# Side-chain swaps in a minibinder against a DJ-1/PfpI domain-containing protein

The target was a DJ-1/PfpI domain-containing protein from Eubacteriales.

Target sequence: MVYIFHVDGYEDTEMIAPLDMLTRAGIPVTRVGVTGKTITSKMGMTIEADILPEQLDLSDCEMIFLPGGPGTKNYYDKPVIDKAIAYCVAHDCYIAAICAAPSVLAAKGVLEGKNAVCHFSVNDKMAGATVRDELVCVDGKIITGCGAAASIELGLTMVELLRGKEAADRVRHGIGYHG

Starting binder: SRFFGKDPADLTPEERREARNERLLMYLRVVLRAELRDAGLSEEDIREAVEAAVAEVRRRLER

Here is the predicted structure of the unmutated complex.
Amino acid sequence: MVYIFHVDGYEDTEMIAPLDMLTRAGIPVTRVGVTGKTITSKMGMTIEADILPEQLDLSDCEMIFLPGGPGTKNYYDKPVIDKAIAYCVAHDCYIAAICAAPSVLAAKGVLEGKNAVCHFSVNDKMAGATVRDELVCVDGKIITGCGAAASIELGLTMVELLRGKEAADRVRHGIGYHG
Amino acid sequence: SRFFGKDPADLTPEERREARNERLLMYLRVVLRAELRDAGLSEEDIREAVEAAVAEVRRRLER
């Protein structure tokens, strides 16, 4: 199971493109409504989360994912985010974040001694990380994407890490990737 | 991580021990930070307490 955390103001492309890649690969996804059951994206689109934080059970977790966007500040003070991160570190699950969301991982001590990428607007908020200049960075169980432009590659990377290269190549071909 | 870009199968026994220690220190940092925040400490006090605790545990692991 992959748990995608949703906050009001999440970046639409950064949430949807990894969700689409995971879904095409047959990887189960649960959407967690961190700021409530109804979530409004950066683009003003409204979705219903699958669960609230009180319903979160990580016993089947393979990965957690934090989409970025202007709503990234809403991750910082949520106990569910601290609980999910601590669980993943203890159980060796993947932790993925994109755009400004890697700075949340840094603030929580996750990126100490890690290579990571982020949106350039949070370059000064990457405590403990070596910030790289690439679309997607994988360092052990920590996966980071630089922004909306990295969203498809991040999703394909998630598929590869969870189901292997052949599964990722099938999804890549199926989405018409020519490049 | 110090082993970024290395195949895990290529790590020496010493390097595997070091990688495990770094995961232990990451776990301590994350959990202690969360617990102290729940206890109502300021972000400054949390940073100082967490850094001191992690440094002490690292010192004992590297002995």

All structures and binding outcomes below were predicted by computation, and none was measured experimentally.

## Candidate 1

Alanine in place of binder Arg29 and Val30, with proline in place of Arg37, was likely a large setback. No reliable complex was modelled. In the starting design, which remained the template, Arg29 lay against target Gly109 and Glu112, Val30 against target Ile85, Ala86 and Val110, and Arg37 hydrogen-bonded to the target's Tyr76 backbone. Lost packing and a helix disturbed by proline could both have contributed.

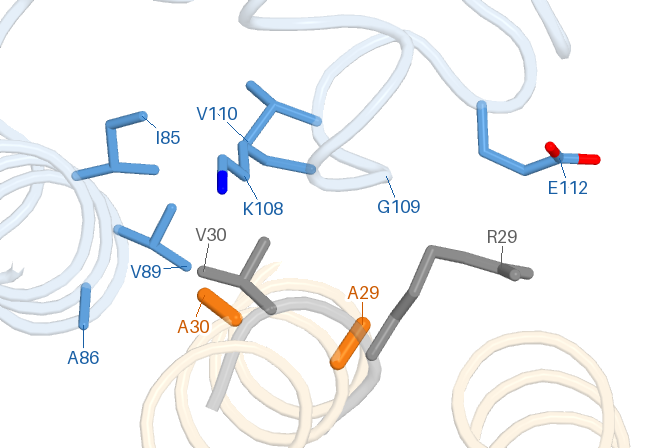
Alanine in place of binder Arg29 and Val30 (old side chains gray, new orange), near target Ile85, Ala86, Val110 and Glu112 (blue). These views use one predicted model apiece and draw its polar contacts as dashes; the text follows the consensus of the predictions, so the two can differ.

## Candidate 2

There was reason to expect that tyrosine in place of binder Ser1, with alanine in place of Arg33, made binding weaker. The candidate could not be placed with confidence. Ser1 had hydrogen-bonded to target Gly113 and Asp139, while Arg33 had bonded to the target's Ala107 backbone and touched Lys108. Alanine's side chain cannot form such a bond, but neither swap was isolated.

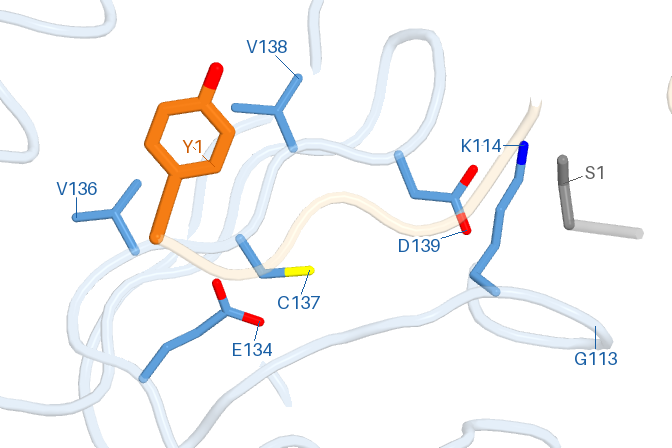
Tyrosine in place of binder Ser1, overlaid on the earlier pose near target Gly113, Lys114 and Asp139.

## Candidate 3

With tryptophan in place of binder Arg33, the template was predicted to remain the better binder. No dependable binding mode emerged. A rigid, bulky indole was probably a poor substitute for the flexible arginine that had run along target Lys108 to the Ala107 backbone.

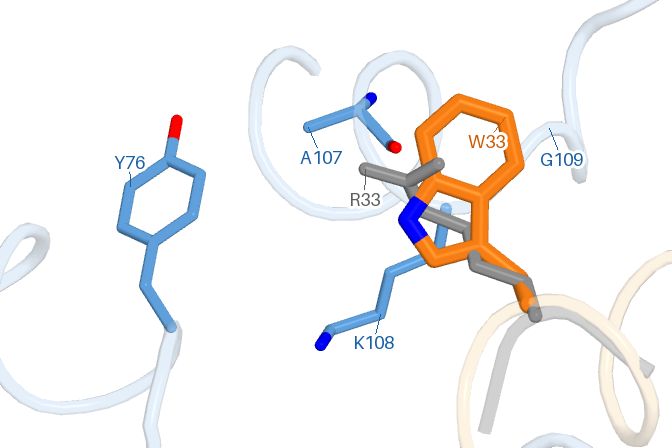
Tryptophan in place of binder Arg33, near target Tyr76, Ala107 and Lys108.

## Candidate 4

Valine in place of binder Phe4 and Arg33, with phenylalanine in place of Met26, was likely a major setback. The binder's position became uncertain. Phe4 had rested against target Asn115, Arg132 and Cys137 through Asp139, and Met26 against target Val89 and Val110. Valine may have been too short to replace the ring or the arginine, although the three effects could not be separated.

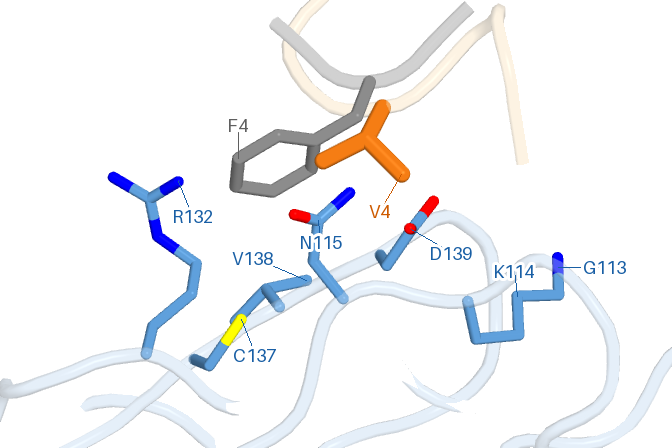
Valine in place of binder Phe4, overlaid on the earlier pose near target Asn115, Arg132 and Cys137.

## Candidate 5

There was reason to expect that tyrosine in place of binder Phe4 strengthened binding. The ring kept most of its packing, and the residue gained hydrogen bonds to target Arg132 and Glu134, plus backbone pairing with Val138. The added hydroxyl plausibly suited those charged neighbours. Binder Ser1 also shifted, trading its backbone bonds to target Gly113 and Asp139 and its Lys114 contact for packing against Val136 and hydrogen bonding to Glu153. This candidate became the template.

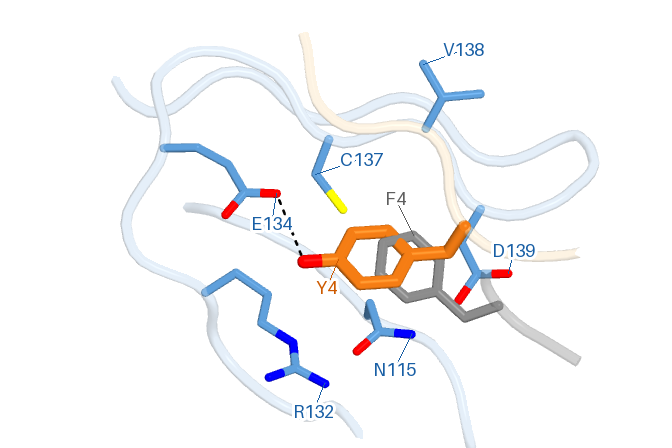
Tyrosine in place of binder Phe4, near target Arg132, Glu134 and Val138.

## Candidate 6

With tyrosine in place of binder Arg33, the template was expected to stay the stronger binder. The ring lay against target Lys108 and Gly109 but lacked arginine's hydrogen bond to the Ala107 backbone. Binder Ser1 also returned from target Val136 and Glu153 to its earlier partners. Either change may have mattered.

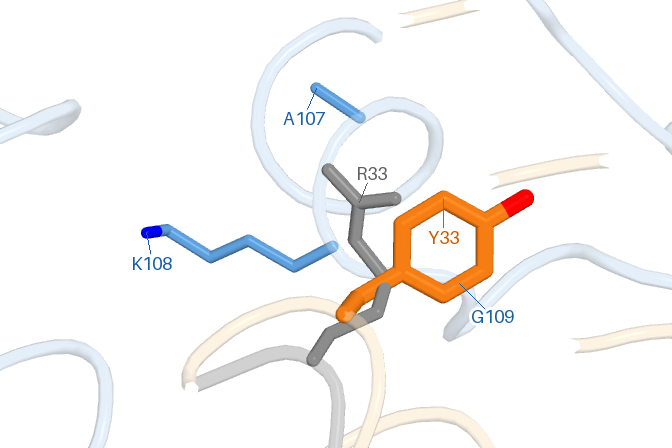
Tyrosine in place of binder Arg33, near target Ala107, Lys108 and Gly109.

## Candidate 7

Arginine in place of binder Met26 was likely an improvement. Methionine had contacted only target Val89 in the template. Arginine kept that contact, reached target Val110 and Lys114, and hydrogen-bonded to the Val110 and Glu112 backbones. Its hydrocarbon stem and polar tip apparently suited a hydrophobic patch edged with carbonyls, despite the nearby positive charge of Lys114. Binder Arg23 also gained a bond to the target's Ala90 backbone. The swap was carried forward.

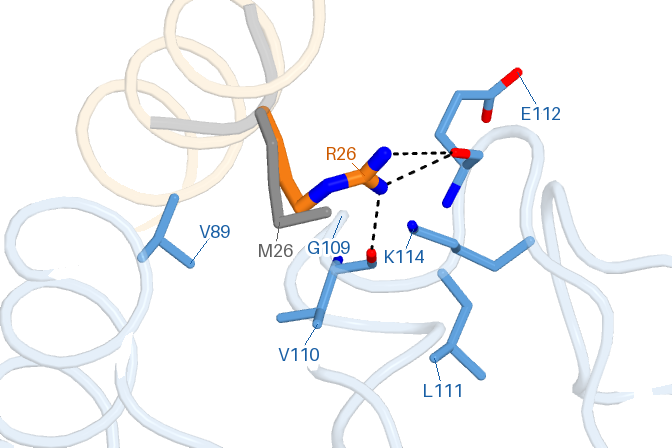
Arginine in place of binder Met26, near target Val89, Val110, Glu112 and Lys114.

## Candidate 8

There was reason to expect that tryptophan in place of binder Arg23 made binding much weaker. The model settled on no trustworthy arrangement. Arg23 had bonded to the target's Ala90 backbone and rested against Asp92, so a flexible, positive side chain probably fitted this acidic spot better than a large neutral ring.

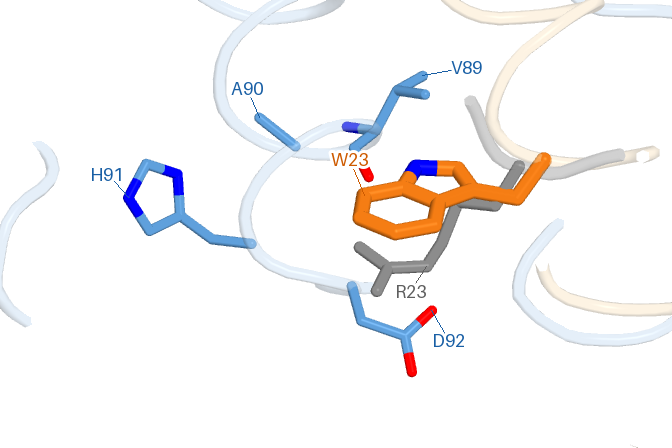
Tryptophan in place of binder Arg23, overlaid on the earlier pose near target Ala90 and Asp92.

## Candidate 9

With alanine in place of binder Glu44 and Glu51, the template was predicted to be outperformed. Both sat in the second helix, where Glu44 had no lasting target contact and Glu51 lay near target Glu112. Neither alanine contacted the target steadily. Relief of repulsion between the acids was a plausible explanation, though neither swap was tested alone. Binder Arg23 gained packing against target Val89, while binder Arg26 lost packing against target Val110. Both alanines entered the template.

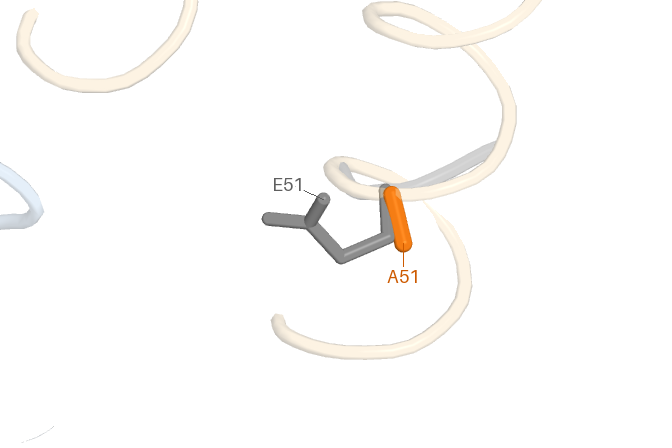
Alanine in place of binder Glu51, with no target residue near enough to draw.

## Candidate 10

Tyrosine in place of binder Arg33 was likely a setback on the updated template. The ring again met target Lys108 and Gly109 without bonding to Ala107, and binder Arg23 lost its hydrogen bond to target Ala90. The new packing apparently did not repay those losses.

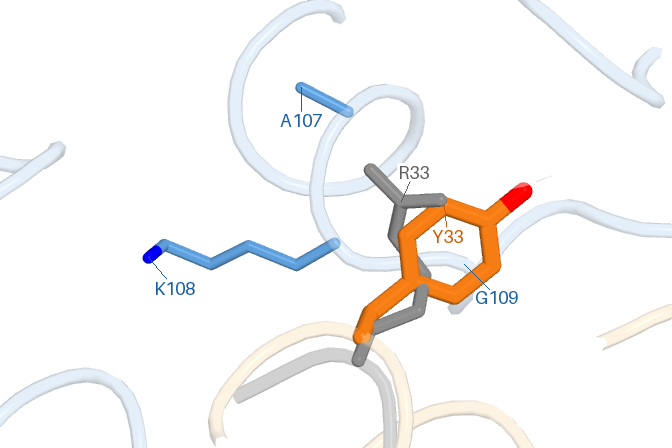
Tyrosine in place of binder Arg33, beside target Ala107 through Gly109.

## Candidate 11

There was reason to expect that tyrosine in place of binder Ser1, tryptophan in place of Arg23 and glutamine in place of Arg26 greatly weakened binding. No convincing complex was obtained. All three original residues had hydrogen-bonded to the target: Ser1 to Glu153 and Thr157, Arg23 to Ala90, and Arg26 to Val110 and Glu112. The tryptophan had already fared badly alone and might have sufficed here.

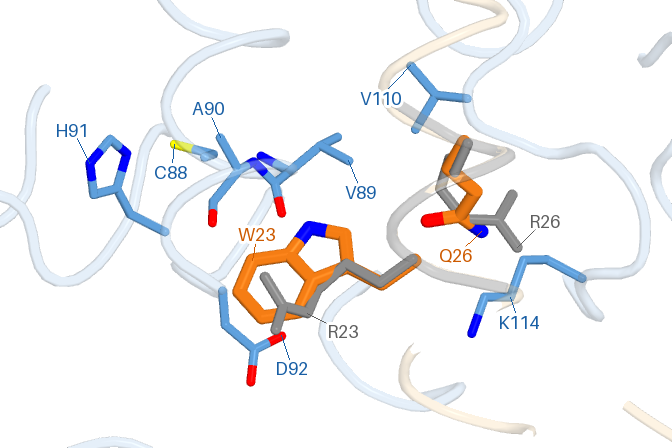
Glutamine in place of binder Arg26 and tryptophan in place of Arg23, overlaid on the earlier pose near target Val89, Asp92 and Val110.

## Candidate 12

With glutamine in place of binder Arg26, the template was predicted to remain by far the better binder. Glutamine kept the bond to the target's Val110 backbone but lost the bond to Glu112 and the packing against Val89 and Lys114. Binder Arg23 and Tyr27 also lost contact with target Val89 and Ala86, respectively. The shorter side chain seemed unable to span this site.

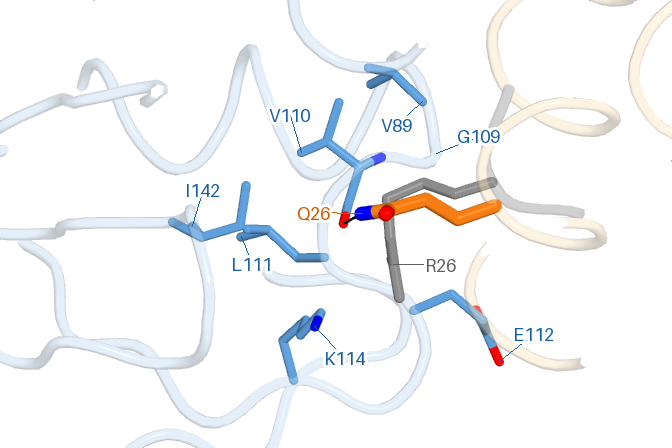
Glutamine in place of binder Arg26, near target Val89, Val110, Glu112 and Lys114.

## Candidate 13

Histidine in place of binder Asn21, tyrosine in place of Arg33 and threonine in place of Val50 were together likely an improvement. Tyr33 lay against target Ala107 and Lys108 without arginine's hydrogen bond, and binder Arg26 regained packing against target Val110. Binder positions 21 and 50 had no persistent target contacts before or after. Since tyrosine alone had twice fared worse, the contacts did not readily explain the gain. All three swaps joined the template.

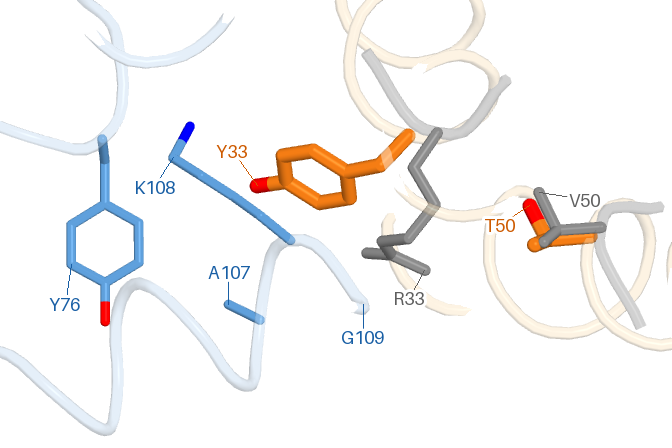
Tyrosine in place of binder Arg33 and threonine in place of Val50, shown with target Tyr76, Ala107 and Lys108.

## Candidate 14

There was reason to expect that proline in place of binder Asp7 made binding neither stronger nor weaker. Neither residue at this loop position engaged the target consistently. Binder Tyr33 gained contact with target Gly109, while binder Arg37 lost its bond to target Tyr76. The template kept Asp7.

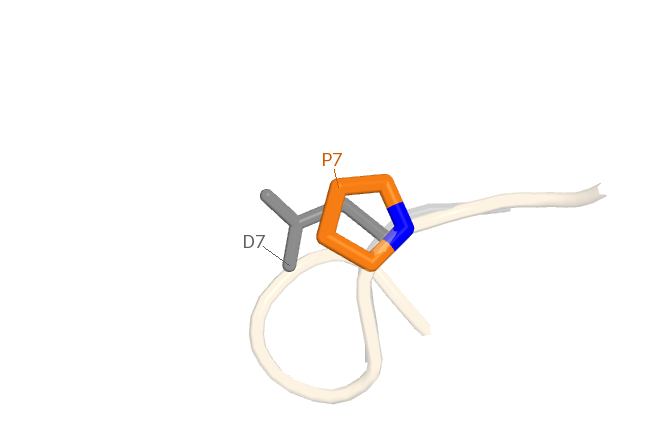
Proline in place of binder Asp7, with no target residue near enough to draw.

## Candidate 15

With aspartate in place of binder Val30, the template was expected to remain much the stronger binder. The candidate had no well-defined placement. Valine had nestled against target Ile85, Ala86 and Val110, and burying a carboxylate among these nonpolar residues probably stripped it of water without supplying a polar partner.

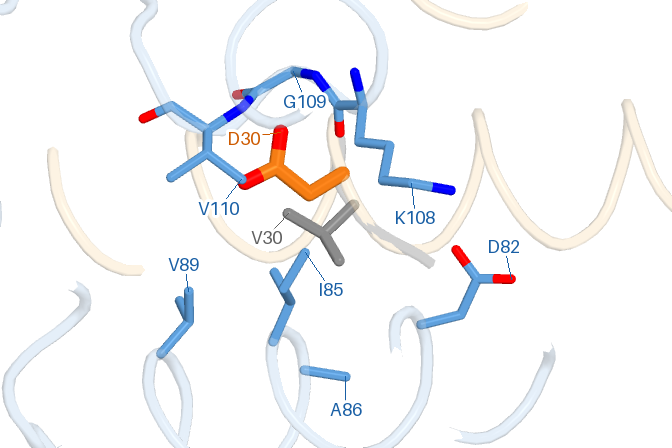
Aspartate in place of binder Val30, overlaid on the earlier pose near target Ile85, Ala86 and Val110.

## Final design and target preferences

Candidate 13 was the best overall and was predicted to bind far better than the starting design. It carried Tyr4, His21, Arg26, Tyr33, Ala44, Thr50 and Ala51.

Final binder: SRFYGKDPADLTPEERREARHERLLRYLRVVLYAELRDAGLSEADIREATAAAVAEVRRRLER

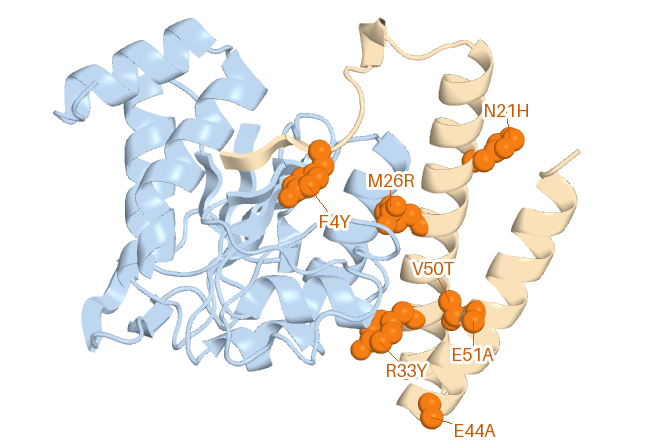
The final complex, with the target pale blue, the binder pale orange and side chains differing from the start as orange spheres.

The predictions favored a binder that engaged the target through both a strand and a helix. In the strand, binder Arg2 paired with the target backbone at Val136 and Val138, Phe3 lay against target Val138 and Leu161, and the small, polar Ser1 bonded to target Glu153 and Thr157. Position 4 did best with a ring that could also hydrogen-bond.

Along the helix, the predictions favored long hydrogen-bond donors, Arg23 and Arg26, reaching the target backbone, and nonpolar Val30 on the hydrophobic patch. Binder Tyr27, Arg29 and Ala34 added packing, and Arg37 formed a salt bridge with target Asp82. Position 33 depended on context: arginine beat each single replacement, and tyrosine prevailed only alongside His21 and Thr50.

The changes to avoid, by these predictions, were aspartate at binder position 30, tryptophan at 23 or 33, glutamine at 26 and, more tentatively, an acidic side chain facing target Glu112.